Q: The target is a NUDIX hydrolase from an Oscillospiraceae bacterium.

Target sequence: MPFYEQKTAGKKVFSGKVFDVHVDEVVQSDGRNTVREVVEHCGGVCIAAVDDEENIYFVKQYRYAAGKELLELPAGKLGKGEQPEAAALRELKEETGVVSSNIYFLGKFLPTPGYSSEIIYLYYAKIASVGEQSLDEGELLACEKMNINDAVRMAVNGKIEDGKTIALLLMVDGLRKMRQKDEK

Starting minibinder: MSIYEEFRDVLRRSEGLDQASRFQRLAEFQNASPLSPSEMRELFSAFGLSDREFDAFLDFYLDELFRN

Computed backbone of the complex, before any changes:
């Protein structure tokens, strides 16, 4: 039998601009009752955009909750009713000016499933052209480009701390190396 | 419409196309849904497509992704 928990009662205790918080009563699959504190979040996308010279686009921005500037792959929240593929193309262009020729879904990343509903959809993107950034009002971020092997080395050496960025870099590197071995 | 019904429609609309053209339609479906490779494998299995056919599709998908 799979494990499950079924909501029996619940209360939204916070309604914010970015997320809501619920405190739910649940019954577990073995019949026990417990309480779950859940952060409800609309989810987002994260994009590994790689050019023909094996360079990958990064952004650098201040993350208030972490209290510091982080180096991250381009990312953003899903809009209301927006499909993940459309959000990925939009966020990539807005943050880096990159227009993608082809985009590929690689999988889901759950940043903190212990208490958050957030799902980040991970994409690989090929580049068609590069234009100007079109940042949202109040957004401050810088765009950088580096060789993907250097980026992966940074992730392995602990110089990248953003979880979705580490995950996506290592996924892309793993897929590249698997394909290279199969081609021999 | 369920993901199974959508997949069935893609298979029907791509009937008679060569393999590369059919795989392109399936890749577009995978990305738009979106579906992981493991979820696509489950759909192939549910519609009686062999593991060999899925492996060929996955090779196509990865080739398109990393082709310069």
């Amino acid at each position: 039998m799979p494990f499950y928990e079924q909501k029996t009662a619940g209360k939204k205790v916070f309604s914010g601009k970015v997320f809501d918080v619920h405190v739910d009563e649940v019954v577990q699959s073995d019949g026990r009752n417990t309480v779950r504190e859940v952060v409800e979040h609309c989810g987002g996308v994260c994009i590994a955009a790689v050019d023909d010279e094996e360079n990958i686009y990064f952004v650098k921005q201040y993350r208030y909750a972490a209290g510091k500037e982080l180096l991250e792959l381009p990312a953003g929240k899903l809009g209301k009713g927006e499909q993940p593929e459309a959000a990925a193309l939009r966020e990539l262009k807005e943050e880096t000016g990159v227009v993608s020729s082809n985009i590929y879904f690689l999988g889901k990343f759950l940043p903190t499933p212990g208490y958050s509903s957030e799902i980040i959809y991970l994409y690989y993107a090929k580049i068609a052209s590069v234009g100007e950034q079109s940042l949202d009002e109040g957004e401050l971020l810088a765009c950088e480009k580096m060789n993907i092997n250097d980026a992966v080395r940074m992730a392995v050496n602990g110089k990248i701390e953003d979880g979705k960025t580490i995950a996506l870099l290592l996924m892309v590197d793993g897929l590249r190396k698997m394909r290279q071995k199969d081609e021999k | 419409m369920s993901i199974y019904e959508e997949f069935r429609d893609v298979l029907r609309r791509s009937e008679g196309l060569d393999q590369a053209s059919r795989f392109q339609r399936l890749a577009e479906f995978q990305n738009a849904s979106p579906l992981s490779p493991s979820e696509m494998r489950e759909l192939f299995s549910a519609f009686g497509l062999s593991d060999r056919e899925f492996d060929a599709f996955l090779d196509f998908y990865l080739d398109e992704l990393f082709r310069n």

A: All structures and binding effects here are computed predictions, not measurements.

Q: The binder's loop residue L35 only grazes the target's F105. Which way does predicted affinity move with L35E?

A: It stays about level, so L35 remains. The glutamate brushes the target's F105 and K108, apparently too lightly for its charge to matter.

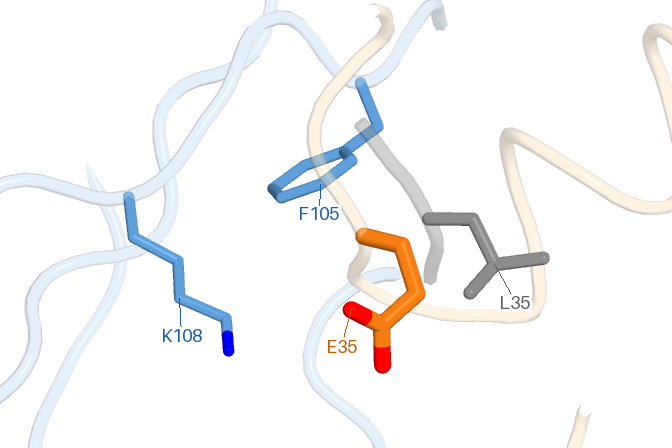
L35E near the target's F105 and K108, with the old side chain gray, the new one orange and target residues blue. The close-ups each come from a single predicted structure, whose polar contacts are dashed; the text follows the consensus of the predictions, so the two can differ.

Q: In binder helix 4, D63 forms a salt bridge with the target's R179, and F66 rests against its Y124, L175, R176 and R179. True or false: D63E+F66E weakens predicted binding.

A: True, and the pair is dropped. No reliable bound arrangement emerges. Putting a charge where a ring covered a largely hydrophobic surface is probably costly, though D63E may contribute.

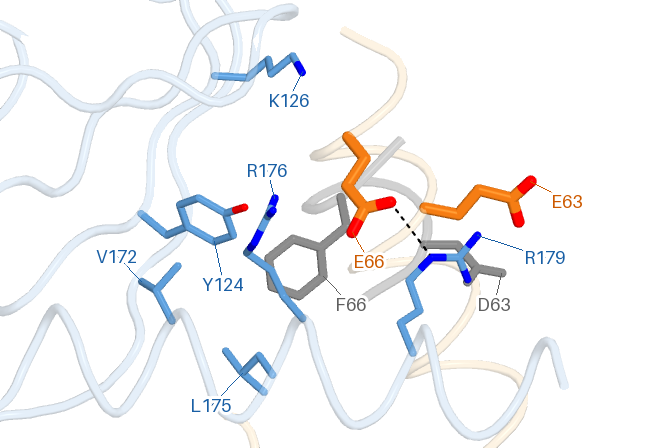
D63E+F66E with the target's Y124, L175, R176 and R179.

Q: Binder L65, also in helix 4, lies against the target's Y104 and Y124. Does L35F+L65Y strengthen predicted binding?

A: No, it weakens it, and the binder's placement becomes uncertain. A ring may fit poorly beside those tyrosines, but either mutation could be responsible.

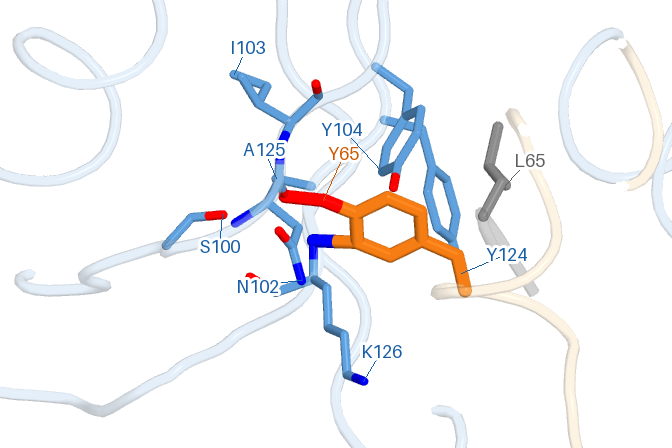
L65Y with the target's Y104, Y124 and K126.

Q: Y61, in binder helix 4, contacts the target's Y104 and hydrogen-bonds to its F105 backbone. Where does Y61W take the affinity?

A: Sharply upward in the prediction, making this the working design. The tryptophan trades those contacts for packing on the target's L106 and L175. Binder L62 now meets the target's R179, while binder F66 reaches V172 and adds a backbone hydrogen bond to R179. The larger ring probably covers the hydrophobic patch better and settles the helix.

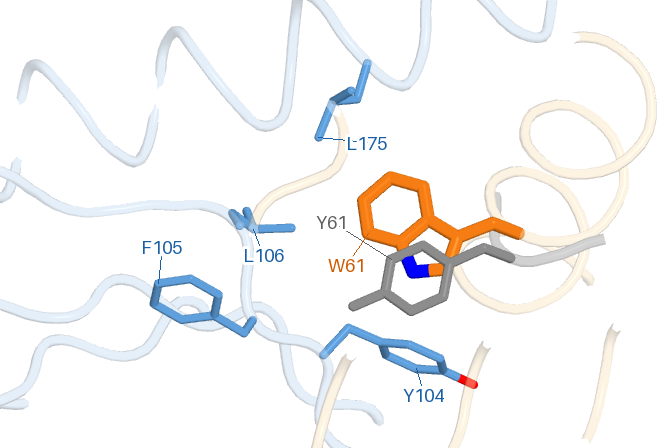
Y61W with the target's Y104, F105, L106 and L175.

Q: E64, in binder helix 4, leans on the target's Y104, and its backbone hydrogen-bonds to Y104 and K126. True or false: E64Y makes a weaker binder.

A: True, as modelled, so E64 stays. The tyrosine still touches Y104, but both hydrogen bonds go. Binder L65 picks up a backbone bond to K126 and loses the target's Y124, suggesting that the bulky ring shifts the helix end.

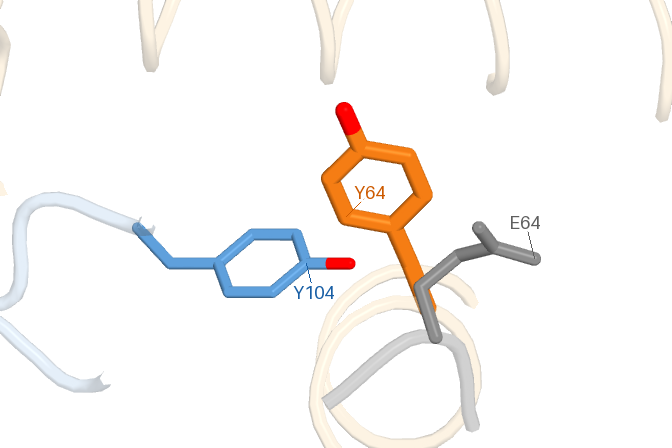
E64Y beside the target's Y104.

Q: N31, in binder helix 2, hydrogen-bonds to the backbone of the target's I103 and F105. Does N31L+E64Q improve binding?

A: No, predicted binding falls, and neither is kept. L31 merely rests on I103, and Q64 retains only the backbone bond to the target's K126. Leucine cannot replace an amide's bonds to a strand, a plausible cost, though Q64 also loses the target's Y104.

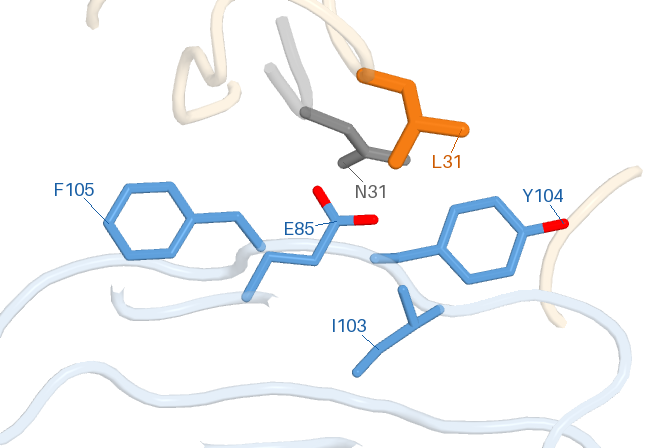
N31L with the target's I103, Y104 and F105.

Q: Which way does L35W+D63Q move affinity, changing the binder's light touch on the target's F105 and its salt bridge to R179?

A: Steeply downward in the prediction, with no dependable complex, so both are discarded. Losing the charge pair or crowding the loop could each explain it.

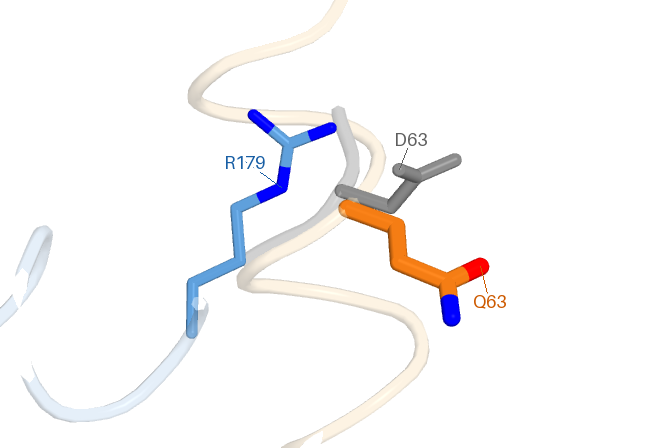
D63Q beside the target's R179.

Q: Binder loop residue S36 skims the target's F105, L106 and G107, while R67, just past helix 4, bonds through its backbone to the target's K126. True or false: S36N+R67G weakens binding.

A: False, predicted binding strengthens, and both join the working design. The new residues keep the same contacts, and binder D63 comes near the target's like-charged E183, so contacts do not explain the gain. Removing a positive charge from a basic neighborhood might help, but neither mutation appears alone.

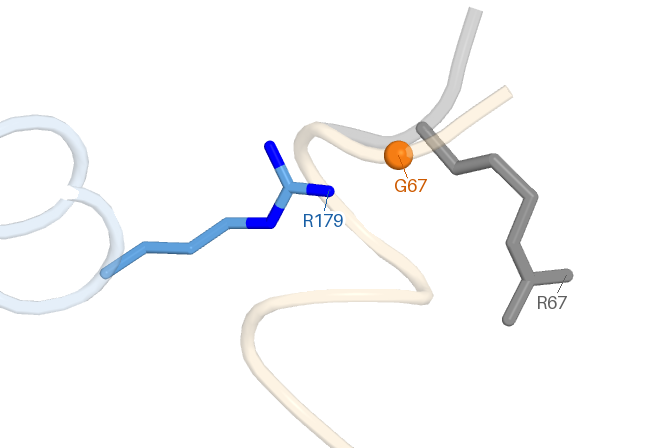
R67G with the target's R179.

Q: Binder F66 now sits among the target's Y124, V172, L175, R176 and R179. Does F66R strengthen binding?

A: No, it is predicted to be far weaker, with no trustworthy placement, and F66 stays. Both charged replacements here accompany losses, suggesting that this site needs a hydrophobic group. Arginine would also face two target arginines.

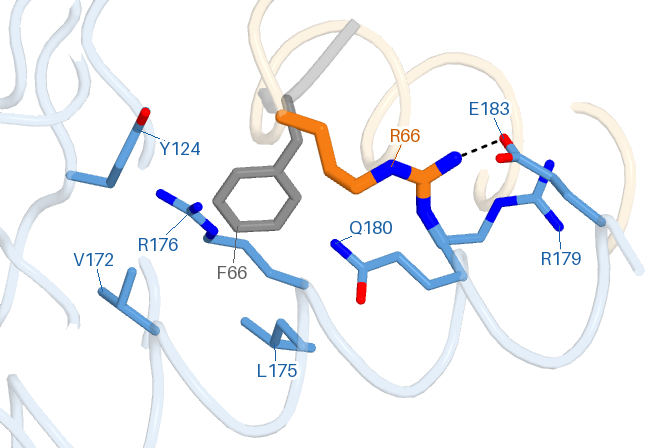
F66R with the target's Y124, V172, L175, R176 and R179.

Q: In binder helix 4, L62 contacts the target's L175, M178 and R179, and L65 its Y104 and Y124. What does L62A+L65F do to affinity?

A: Predicted affinity drops a long way, leaving the binding mode unresolved, and both leucines stay. Alanine probably leaves a gap and phenylalanine may crowd the tyrosines, but their effects cannot be separated.

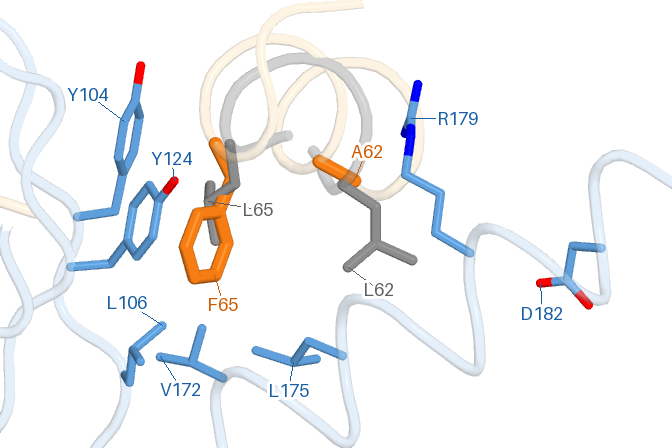
L62A+L65F with the target's Y104, Y124, L175 and R179.

Q: Binder N36 skims the target's F105 to G107, and E64 holds its Y104 and K126. True or false: N36Q+E64D weakens binding.

A: True, in the prediction, so the pair is set aside. Q36 additionally brushes the target's K108, while D64 keeps the old contacts and adds a hydrogen bond to Y104. The contacts offer no explanation for the decline.

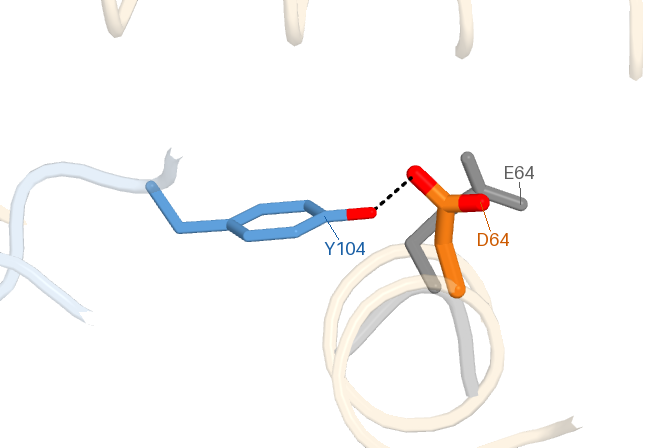
E64D beside the target's Y104.

Q: Does L62V, shortening the binder side chain on the target's L175, M178 and R179, strengthen binding?

A: No, computed binding weakens, and L62 remains. Valine touches only R179, apparently lacking the reach for the two hydrophobic residues.

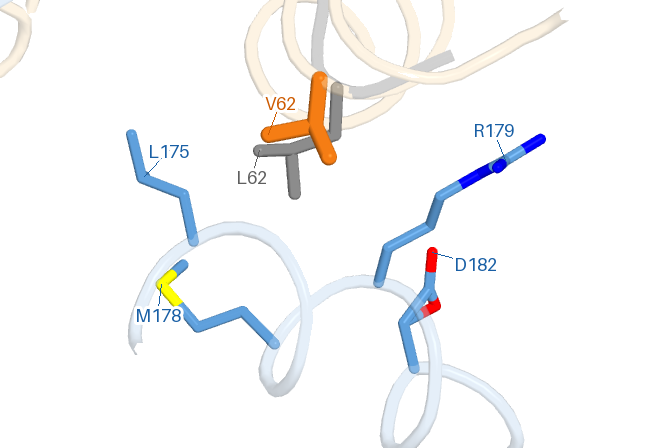
L62V with the target's L175, M178 and R179.

Q: Which direction does affinity take with L35P, at the binder loop position grazing the target's F105?

A: Far downward, by prediction, so it is not adopted. The proline still grazes F105, and binder P37 now meets the target's G107. Since glutamate is tolerated here, proline's backbone constraint is a likelier cause than the loss of leucine.

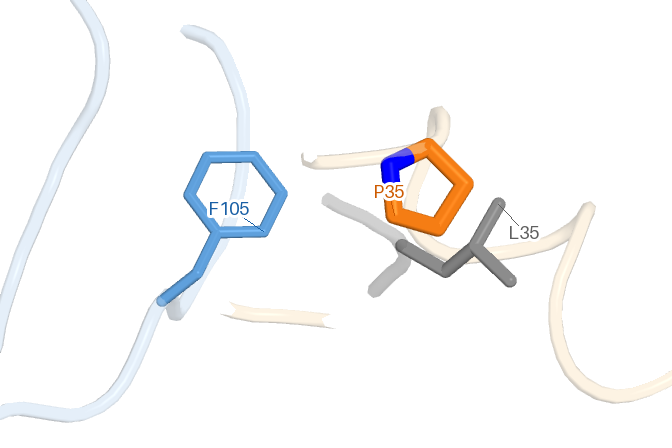
L35P beside the target's F105.

Q: True or false: L65I, changing the binder residue against the target's Y104 and Y124, weakens binding.

A: False; predicted binding barely shifts, and the working design keeps L65. Isoleucine contacts both tyrosines and adds a backbone bond to the target's K126. An aliphatic side chain of this size seems sufficient.

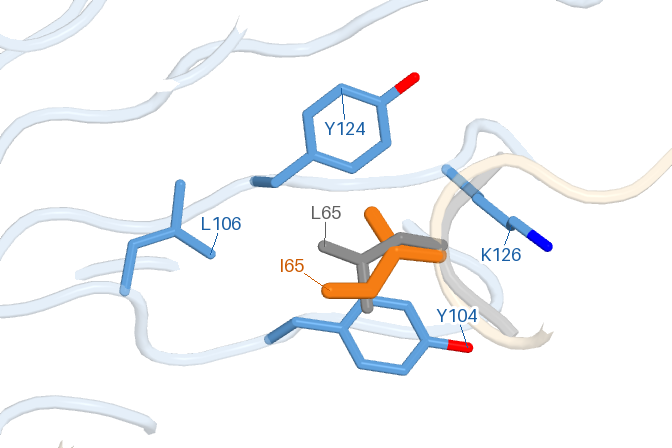
L65I with the target's Y104, Y124 and K126.

Q: Does L62R, replacing the binder leucine on the target's L175, M178 and R179, strengthen binding?

A: No, it is expected to bind more weakly and is dropped. Arginine forms a salt bridge with the target's D182 but gives up all the packing. As with valine, losing hydrophobic contact seems to be the cost.

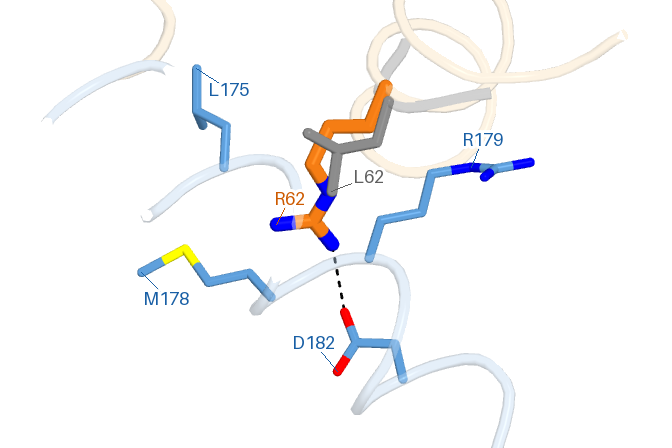
L62R with the target's L175, M178, R179 and D182.

Q: Binder E64 still rests on the target's Y104, with backbone bonds to Y104 and K126. Where does E64L send affinity?

A: Upward in the prediction, and it enters the working design. The contacts are unchanged. Leucine plausibly offers Y104 a better nonpolar surface than glutamate, glutamine or aspartate, without tyrosine's bulk.

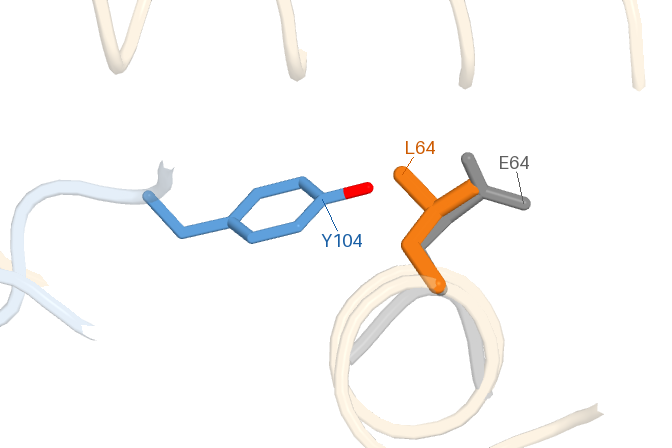
E64L beside the target's Y104.

Q: R22, in binder helix 2, has no lasting target contact, and loop residue P34 sits on the target's F105 and Y121. True or false: R22Q+P34L weakens binding.

A: False, modelled binding improves, and both are kept. Q22 still makes no steady contact, while L34 reaches the target's P84 as well as F105 and Y121. Fuller hydrophobic packing is the likelier reason, though an indirect effect of R22Q remains possible.

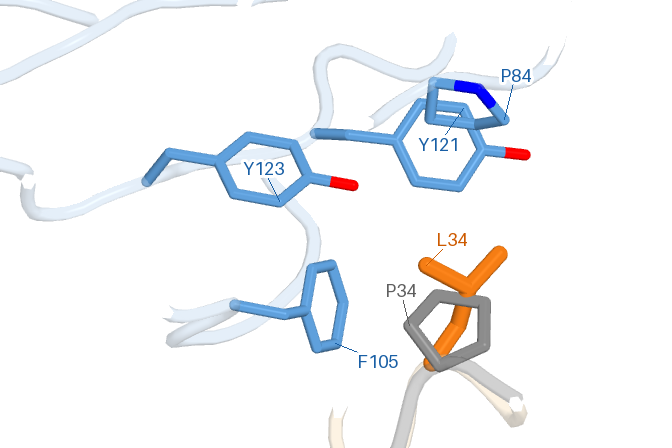
P34L with the target's P84, F105, Y121 and Y123.

Q: Which design comes out best overall?

A: The one carrying R22Q+P34L+S36N+Y61W+E64L+R67G. It is predicted to bind far better than the starting design, with a confidently modelled interface.

Final sequence: MSIYEEFRDVLRRSEGLDQASQFQRLAEFQNASLLNPSEMRELFSAFGLSDREFDAFLDFWLDLLFGN

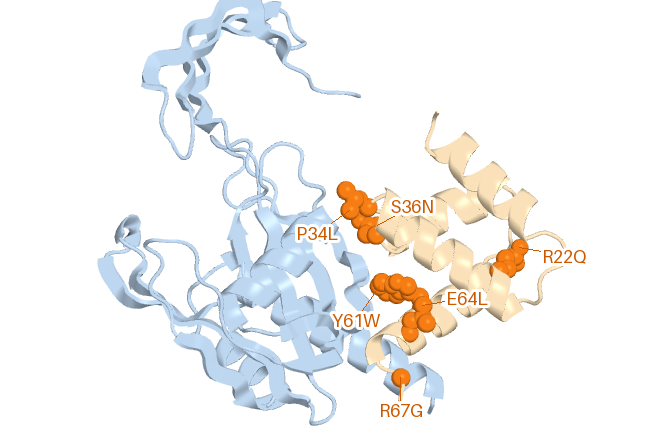
The final complex, with the target pale blue, the binder pale orange and side chains that differ from the start as orange spheres.

Q: What does this target want from a binder?

A: The predictions favor a hydrophobic face on binder helix 4. That means tryptophan at 61 against the target's L106 and L175, leucine at 62 reaching L175 and M178, leucine at 64 on Y104, leucine or isoleucine at 65 against Y104 and Y124, and phenylalanine at 66 among Y124, V172, L175 and the arginines.

Around that face, the best-predicted design keeps binder N31 bonded to the target's strand backbone, D63 paired with the target's R179, and backbone bonds to its K126. It also sets binder L34 on the target's P84, F105 and Y121. Support for the side chains at 31, 34 and 63 comes only from paired mutations.

On the binder, the predictions argue against charge at 66, shorter or charged residues at 62, tyrosine at 64 and proline at 35, and less firmly against aromatic rings at 35 and 65. They also suggest that a new salt bridge does not repay lost hydrophobic packing here.